Nanobody mutations against a gammaproteobacterial Rieske (2Fe-2S) protein

The nanobody covered a surface of the Rieske protein that ran from a short acidic helix, across a strand rich in arginine, to a loop bearing proline and tyrosine. All structures and binding effects described here were computed, and none was measured.

Target sequence: MWCDVLAIEELPQGHQRCRNVNGRKLLLLHTEKGLYALENRCPHADFPLYGGRVEANAIRCPSHGARFNLDDGEPLQSSHIGPAKTYPVMRRDGRVLVQIDEDTSGSTEW

Starting nanobody sequence: QVQLVESGGGLVQAGGSLRLSCAASGSSFDFLEMGWYRQAPGKQRELVAAIIYNGRIDYADSVKGRFTLSRDNAKNTVYLQMNSLKPEDTAVYYCNVVDDDEYWGQGTQVTVSS

Predicted structure:
Amino acid sequence: MWCDVLAIEELPQGHQRCRNVNGRKLLLLHTEKGLYALENRCPHADFPLYGGRVEANAIRCPSHGARFNLDDGEPLQSSHIGPAKTYPVMRRDGRVLVQIDEDTSGSTEW
Amino acid sequence: QVQLVESGGGLVQAGGSLRLSCAASGSSFDFLEMGWYRQAPGKQRELVAAIIYNGRIDYADSVKGRFTLSRDNAKNTVYLQMNSLKPEDTAVYYCNVVDDDEYWGQGTQVTVSS
Repeated sequence: MWCDVLAIEELPQGHQRCRNVNGRKLLLLHTEKGLYALENRCPHADFPLYGGRVEANAIRCPSHGARFNLDDGEPLQSSHIGPAKTYPVMRRDGRVLVQIDEDTSGSTEW
Repeated sequence: QVQLVESGGGLVQAGGSLRLSCAASGSSFDFLEMGWYRQAPGKQRELVAAIIYNGRIDYADSVKGRFTLSRDNAKNTVYLQMNSLKPEDTAVYYCNVVDDDEYWGQGTQVTVSS
């Protein structure tokens, strides 16, 4: 389901915002390459990613410096670390929308 | 539960200054963000300034150099010092605090006359 999260003016290019949507803590990023949405949690140490430096299409965790690709969340260093969770994002009518999965746990067959 | 008390708005002539304050009270909390957003009639709400838990402060380009965000951790209060005010700064200013939940103040009107 696509959820309306914020106005684009709340997230100027080069900025980050965190928002709670349906009980999920999201990190929204507006980079020179576009809009991105991740879970606001570093998988390495369970700290927020918010405030992390954005470099070459990756975010650097502010706690331990692990880097994650913004497109797919994959760690960019040698990794016993799981990926950061990412969400589809789009801009429509001045709003930023994020696609949040329905809470179906893969049990769609009976 | 967090309650936000905003103050400091009002009417001022262009070139003047105002200082907004937002005191957060209630249960103890560690915030992810505290800051200010504004909404002018017919426009969407926009970022003004926010302080992130790691101490970084984000300013909208339109207010850089004129507005200063600061906080008093002992009072859980953020301040927005607004200098060199322009008619374009006329808006309702909202305090925002984010921790496990998201909290908004009721808004305070700032009106800048030419």

Residues are numbered sequentially along each chain, without an antibody numbering scheme. In the starting model, the binder's framework residues Tyr37, Arg45, Glu46 and Leu47 lay against the target helix at Glu9 and Glu10. Binder Glu33 and Asp58 formed salt bridges with target Arg17, while CDR3 reached target Arg19, Asn20 and Lys25. Each variant was made from, and compared with, the best design up to that point, called the working design.

Variant 1. Leu32Glu in CDR1, with Asp101Gly and Glu102Asp in CDR3, was predicted to impair binding severely. Binder Leu32 had packed against target Cys18 and Pro48, Asp101 had grazed target Asn20, and Glu102 had formed a salt bridge with target Arg19. The variant had no reliable docked structure, so the loss could not be traced to one mutation.

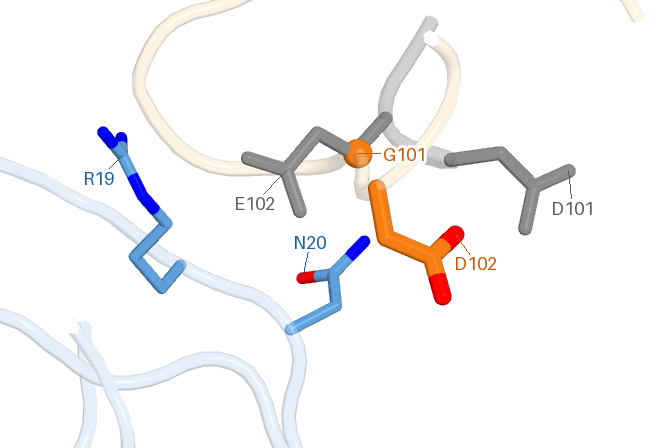
Glu102Asp and Asp101Gly are overlaid on the earlier pose near target Arg19 and Asn20, with old side chains in gray, new ones in orange and target residues in blue. Only one of the repeated predictions is pictured each time, with dashes for its possible hydrogen bonds; the text goes by what most predictions agree on, which may be fewer bonds.

Variant 2. Leu32Tyr, Ile52Met and Val98Ala, one in each CDR, were together expected to hurt binding badly. The mutations enlarged the side chain facing target Cys18 and Pro48, made the one against target Tyr50 more flexible, and trimmed one at the edge of Cys18. They may have spoiled the nonpolar fit, but no dependable pose emerged to show it.

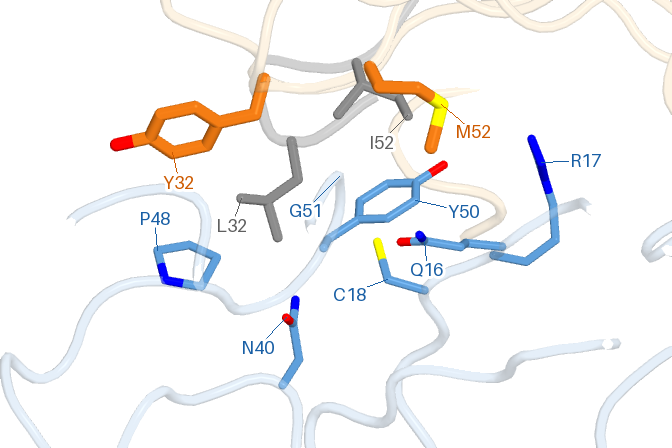
Leu32Tyr and Ile52Met are overlaid on the earlier pose beside target Cys18, Pro48 and Tyr50.

Variant 3. Glu102Asp alone was predicted to impair binding sharply, and the binder could not be placed with confidence. Aspartate keeps the charge of glutamate but is one methylene shorter. With CDR3 as it then stood, it may have fallen short of target Arg19.

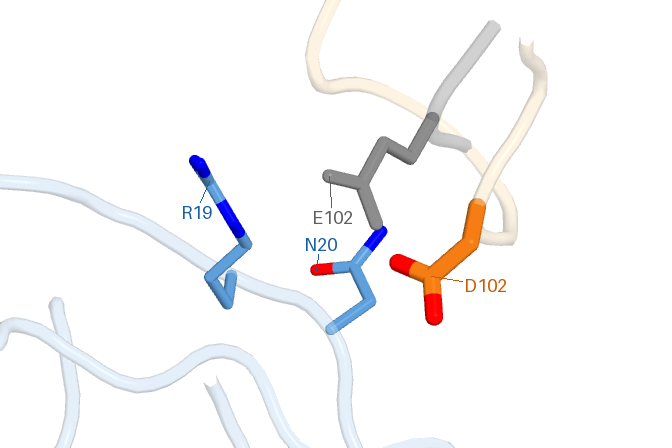
Glu102Asp is overlaid on the earlier pose next to target Arg19 and Asn20.

Variant 4. Asp58Asn in CDR2 brought a large predicted loss of binding. Binder Asp58 had rested against target His15 and paired with target Arg17. No credible complex was obtained with asparagine, which is similar in size but neutral, suggesting that the negative charge mattered.

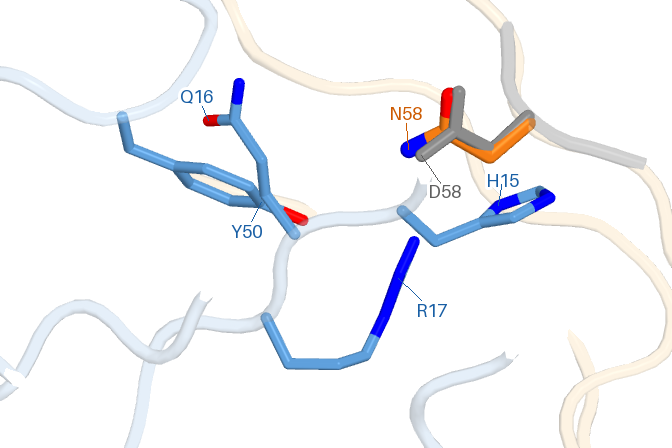
Asp58Asn is overlaid on the earlier pose near target His15 and Arg17.

Variant 5. Leu32Glu, Asp99Asn and Asp101Gly were together predicted to improve binding, and this variant became the working design. Binder Glu32 kept the contact with target Pro48 and gave up Cys18, gaining a salt bridge to Lys25 and a hydrogen bond to Asn40. In CDR3, Asn99 and Gly101 made backbone hydrogen bonds to target Asn20, which the aspartates had only brushed. Binder Tyr37 lost its packing against target Arg17. Removing charge from the acidic loop may have let it settle, though no mutation could be credited alone. Variant 1 had differed only in carrying Glu102Asp instead of Asp99Asn.

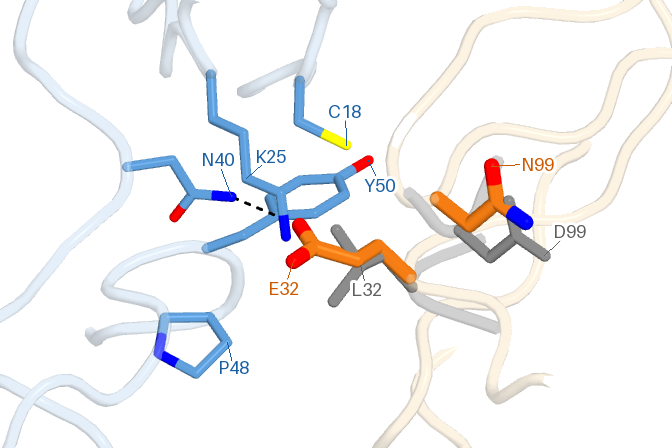
Leu32Glu and Asp99Asn are shown with target Cys18, Lys25, Asn40 and Pro48.

Variant 6. Asp30Asn in CDR1 was expected to leave binding about the same and was not kept. Neither side chain made a lasting contact with the target, which probably explains why the charge made little difference.

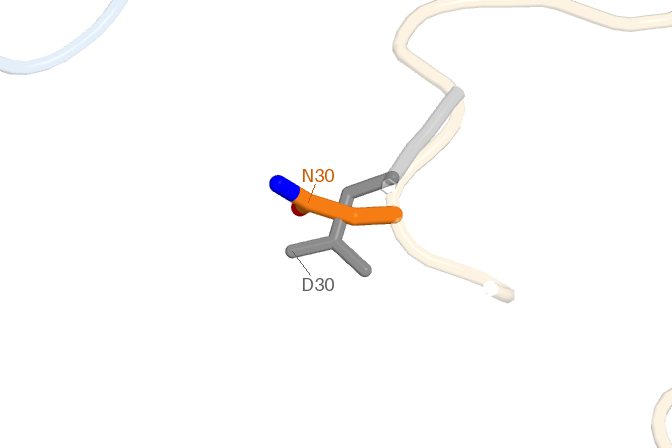
Asp30Asn is shown with no target residue close enough to be drawn.

Variant 7. Asp100Asn in CDR3 made little difference to predicted binding, so Asp100 stayed. The backbone hydrogen bond to target Asn20 survived, and the salt bridge to target Lys25 became a neutral hydrogen bond. A polar partner apparently served the lysine about as well as a charged one here.

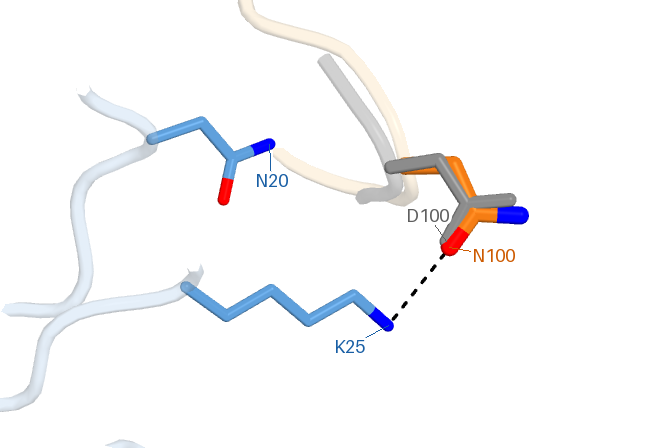
Asp100Asn is shown beside target Asn20 and Lys25.

Variant 8. Glu32Leu, Asp100Asn and Glu102Asp in combination were expected to hurt binding. The binder took a different pose. Leu32 lay on target Tyr50 and Gly51, Asn100 left target Asn20 and Lys25 for Tyr50, and Asp102 paired with both Arg17 and Arg19 of the target. The new contacts seemingly did not make up for those lost around Asn20, Lys25 and Asn40, and the variant was dropped.

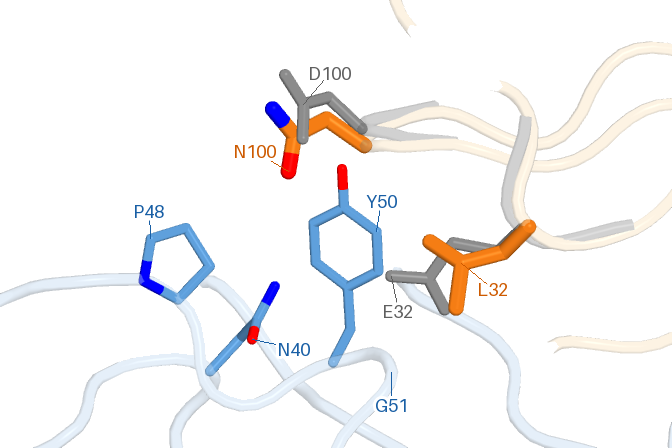
Glu32Leu and Asp100Asn are shown near target Asn40, Pro48, Tyr50 and Gly51, with the old binder overlaid on the new pose.

Variant 9. Glu102Asp, now made alone on variant 5, was predicted to improve binding and was carried into the working design. Binder Asp102 gave up the salt bridge to target Arg19 but still packed against it, and it lay against target Asn20, hydrogen bonding to both its backbone and side chain. Elsewhere, binder Glu32 gained contact with target Cys18, and Asp100 lost its backbone bond to Asn20. The same mutation had fared very badly in variant 3, so the shorter side chain probably depended on the changes introduced in variant 5.

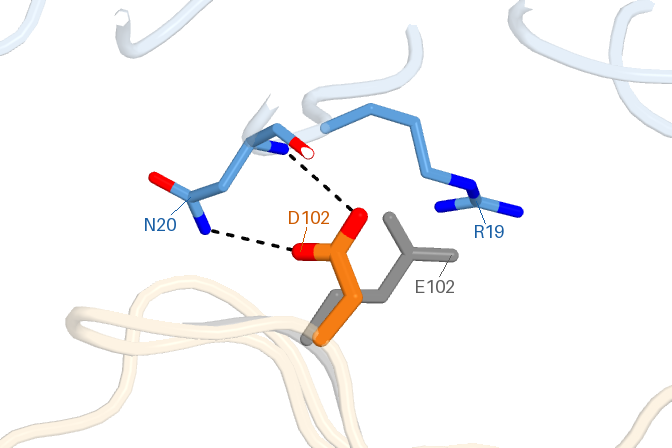
Glu102Asp is shown with target Arg19 and Asn20.

Variant 10. Gly101Ala was predicted to impair binding greatly, leaving no trustworthy pose. Binder Gly101 had made a backbone hydrogen bond to target Asn20. Glycine can adopt backbone angles that are unfavorable for other residues, and even a methyl group may have disturbed this turn of CDR3 or crowded the target.

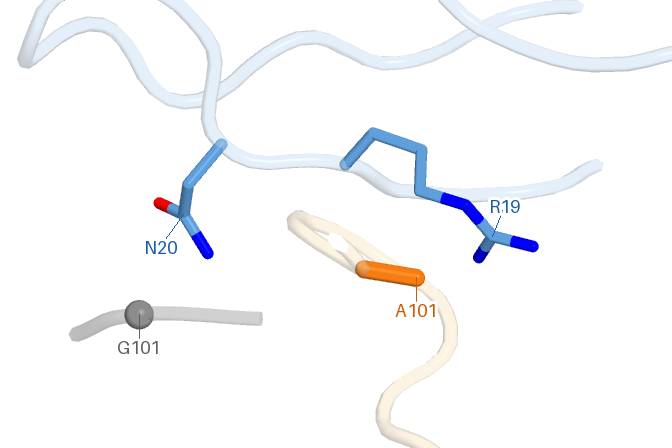
Gly101Ala is overlaid on the earlier pose near target Arg19 and Asn20.

Variant 11. With Glu32Ile, predicted binding was roughly unchanged. Binder Glu32 had packed on target Cys18 and hydrogen bonded to Asn40, whereas isoleucine lay against target Tyr50 and Gly51 in a different pose. Nonpolar packing in the new arrangement may have offset the lost polar contact. The working design kept Glu32.

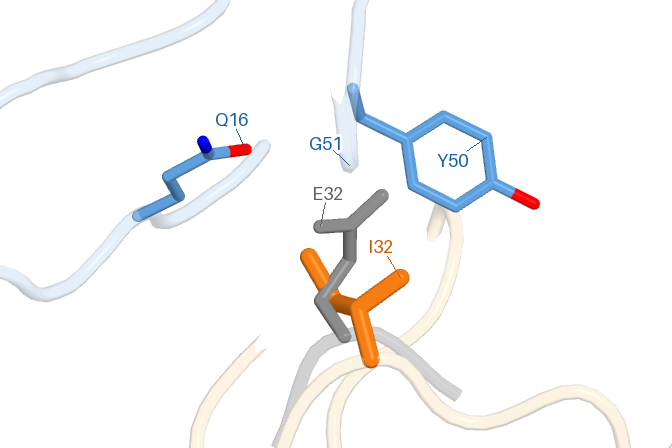
Glu32Ile is shown near target Gln16, Tyr50 and Gly51, with the old binder overlaid on the new pose.

Variant 12. Tyr53Leu, Asp58Arg and Tyr59Phe, all in CDR2, were expected to hurt binding heavily. Binder Tyr53 had packed against target Phe47 and Tyr50 and hydrogen bonded to the Tyr50 backbone. Asp58 had bonded to target His15 and Arg17, and Tyr59 had only skimmed His15. A positive charge facing Arg17 was a plausible cause, but the complex was too uncertain to interpret and the mutations were not separated.

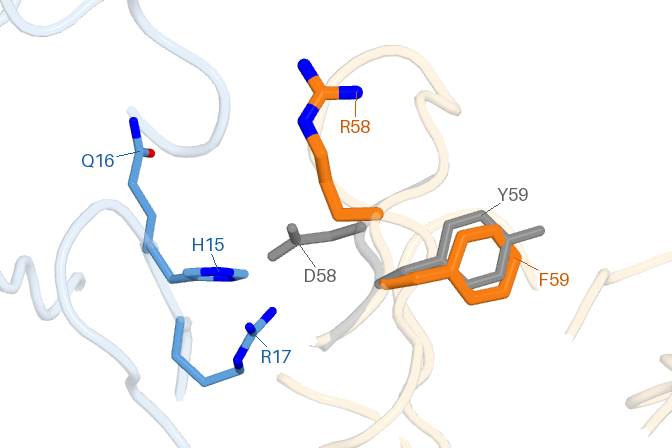
Asp58Arg and Tyr59Phe are overlaid on the earlier pose beside target His15, Gln16 and Arg17.

Variant 13. Tyr53Asn, Gly101Ser and Asp102Lys gave a steep fall in predicted binding, with no convincing placement of the binder. The mutations removed the ring on target Phe47 and Tyr50, added a side chain at the CDR3 glycine, and put a positive charge beside target Arg19. Any of these could have contributed.

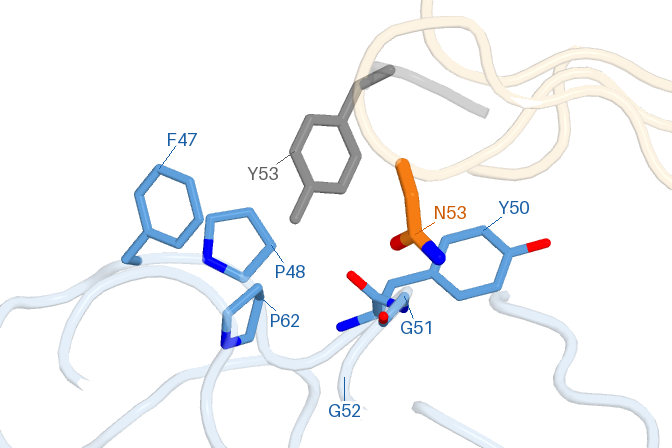
Tyr53Asn is overlaid on the earlier pose near target Phe47, Pro48 and Tyr50.

Variant 14. Asp58Leu was predicted to impair binding severely, and its position on the target was unresolved. Leucine can offer neither the hydrogen bond to target His15 nor the salt bridge to Arg17. Together with the asparagine of variant 4, this pointed to a need for the carboxylate.

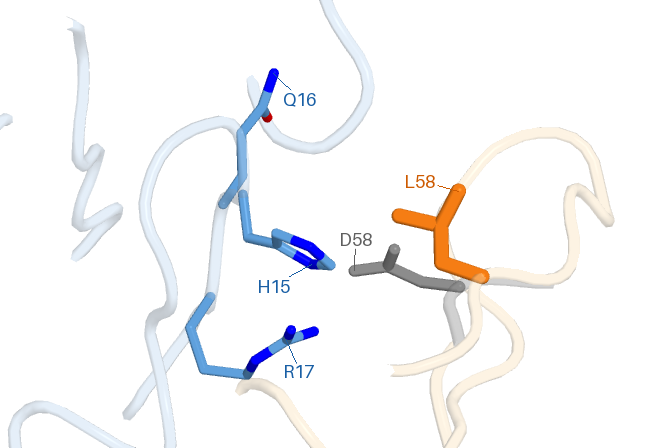
Asp58Leu is overlaid on the earlier pose next to target His15 and Arg17.

Variant 15. Glu33Thr, Asp58Tyr and Val98Leu were expected to do great harm to binding. Binder Glu33 had paired with target Arg17 and hydrogen bonded to Tyr50, while Val98 had packed on target Cys18. With Asp58 also replaced, Arg17 lost both acidic partners. That was a likely cause, although no reliable structure was available and the bulkier Leu98 may have contributed.

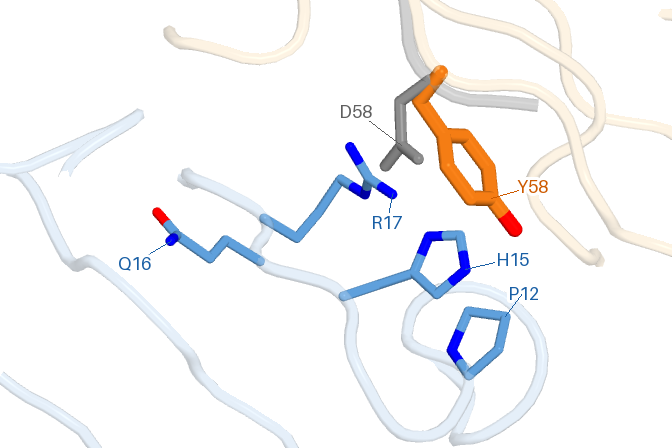
Asp58Tyr is overlaid on the earlier pose near target Pro12, His15 and Arg17.

Variant 16. For Glu32Lys, Glu33Asp and Tyr53Ile, the prediction was much weaker binding. The variant reversed a charge near target Cys18 and Asn40, shortened the acid reaching Arg17 and Tyr50, and removed the aromatic ring against Phe47. It did not dock with any certainty, and the individual effects remained unknown.

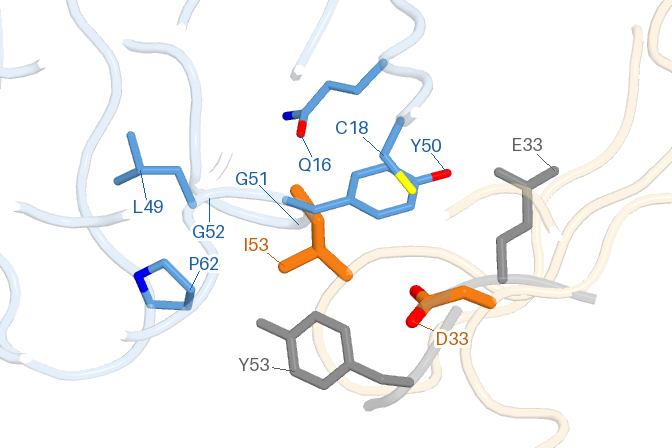
Glu33Asp and Tyr53Ile are overlaid on the earlier pose near target Gln16, Cys18 and Tyr50.

Variant 17. Asp30Asn, Glu32Leu and Asp100Asn were predicted to impair binding by a wide margin. The pose shifted. Binder Asn30 stayed clear of the target, Leu32 left target Cys18 and Asn40 for Tyr50, and Asn100 remained peripheral. Binder Glu33 exchanged its hydrogen bond to target Tyr50 for one to His15, and binder Tyr53 met target Arg53. In the framework, Gln44 lost its bond to the backbone of target Asp93, and Leu47 its packing on target Glu10. Both asparagine mutations had been neutral on an earlier working design, which cast suspicion on Leu32 or the combination.

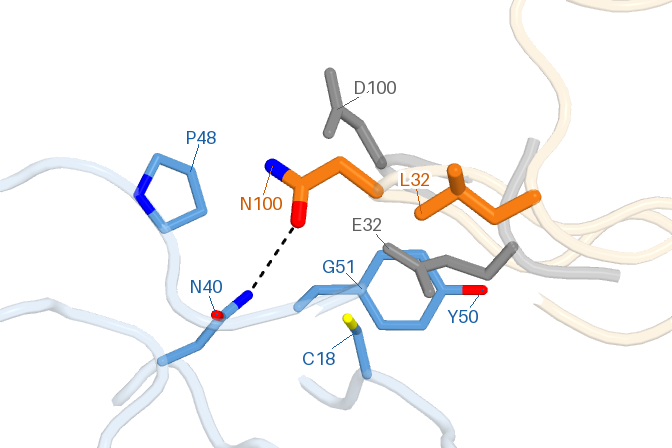
Glu32Leu and Asp100Asn are shown near target Cys18, Asn40 and Tyr50, with the old binder overlaid on the new pose.

The best design overall was variant 9, which carried Leu32Glu, Asp99Asn, Asp101Gly and Glu102Asp. It was predicted to bind far better than the starting nanobody, with moderate confidence in the modelled interface.

Final nanobody sequence: QVQLVESGGGLVQAGGSLRLSCAASGSSFDFEEMGWYRQAPGKQRELVAAIIYNGRIDYADSVKGRFTLSRDNAKNTVYLQMNSLKPEDTAVYYCNVVNDGDYWGQGTQVTVSS

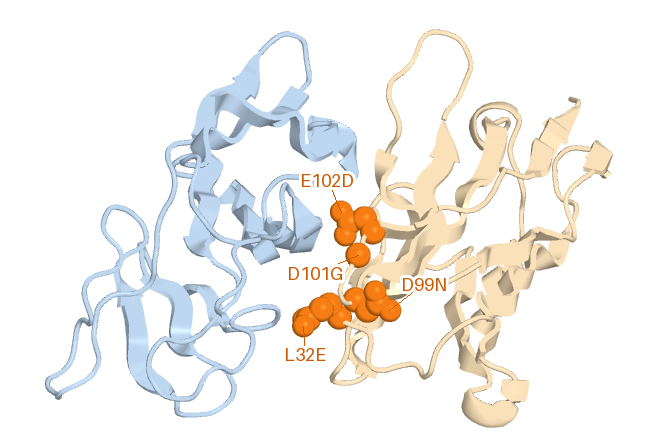
The whole final complex is shown with the target in pale blue, the binder in pale orange and the side chains that differ from the start as orange spheres.

The predictions favored acidic binder residues at 33 and 58, facing target Arg17. The evidence was strongest for Asp58, since every replacement went with a large predicted loss, while Glu33 was changed only in combinations. They also favored a less acidic CDR3 fitted against target Asn20, with backbone hydrogen bonds from Asn99 and Gly101. Glycine was preferred to alanine at 101, and aspartate at 102 was favored only once the mutations at 32, 99 and 101 were present. Binder positions 30 and 100 each tolerated asparagine.

The best model placed binder Glu32 by target Cys18 and Asn40, although isoleucine did about as well in another pose. It also kept nonpolar packing from binder Val98 on target Cys18 and from Ile52 and the aromatic Tyr53 around target Tyr50 and Phe47, none of which was tested singly. Framework Tyr37 and residues 44 to 47 were never mutated, and they covered the target's Ala7 to Pro12 stretch, with Arg45 paired to Glu10. The predictions argued against removing the charge at binder position 58, adding a side chain at 101, or returning to leucine at 32 alongside Asn100. Less directly, they disfavored positive charges at 32, 58 and 102, near the target's basic residues.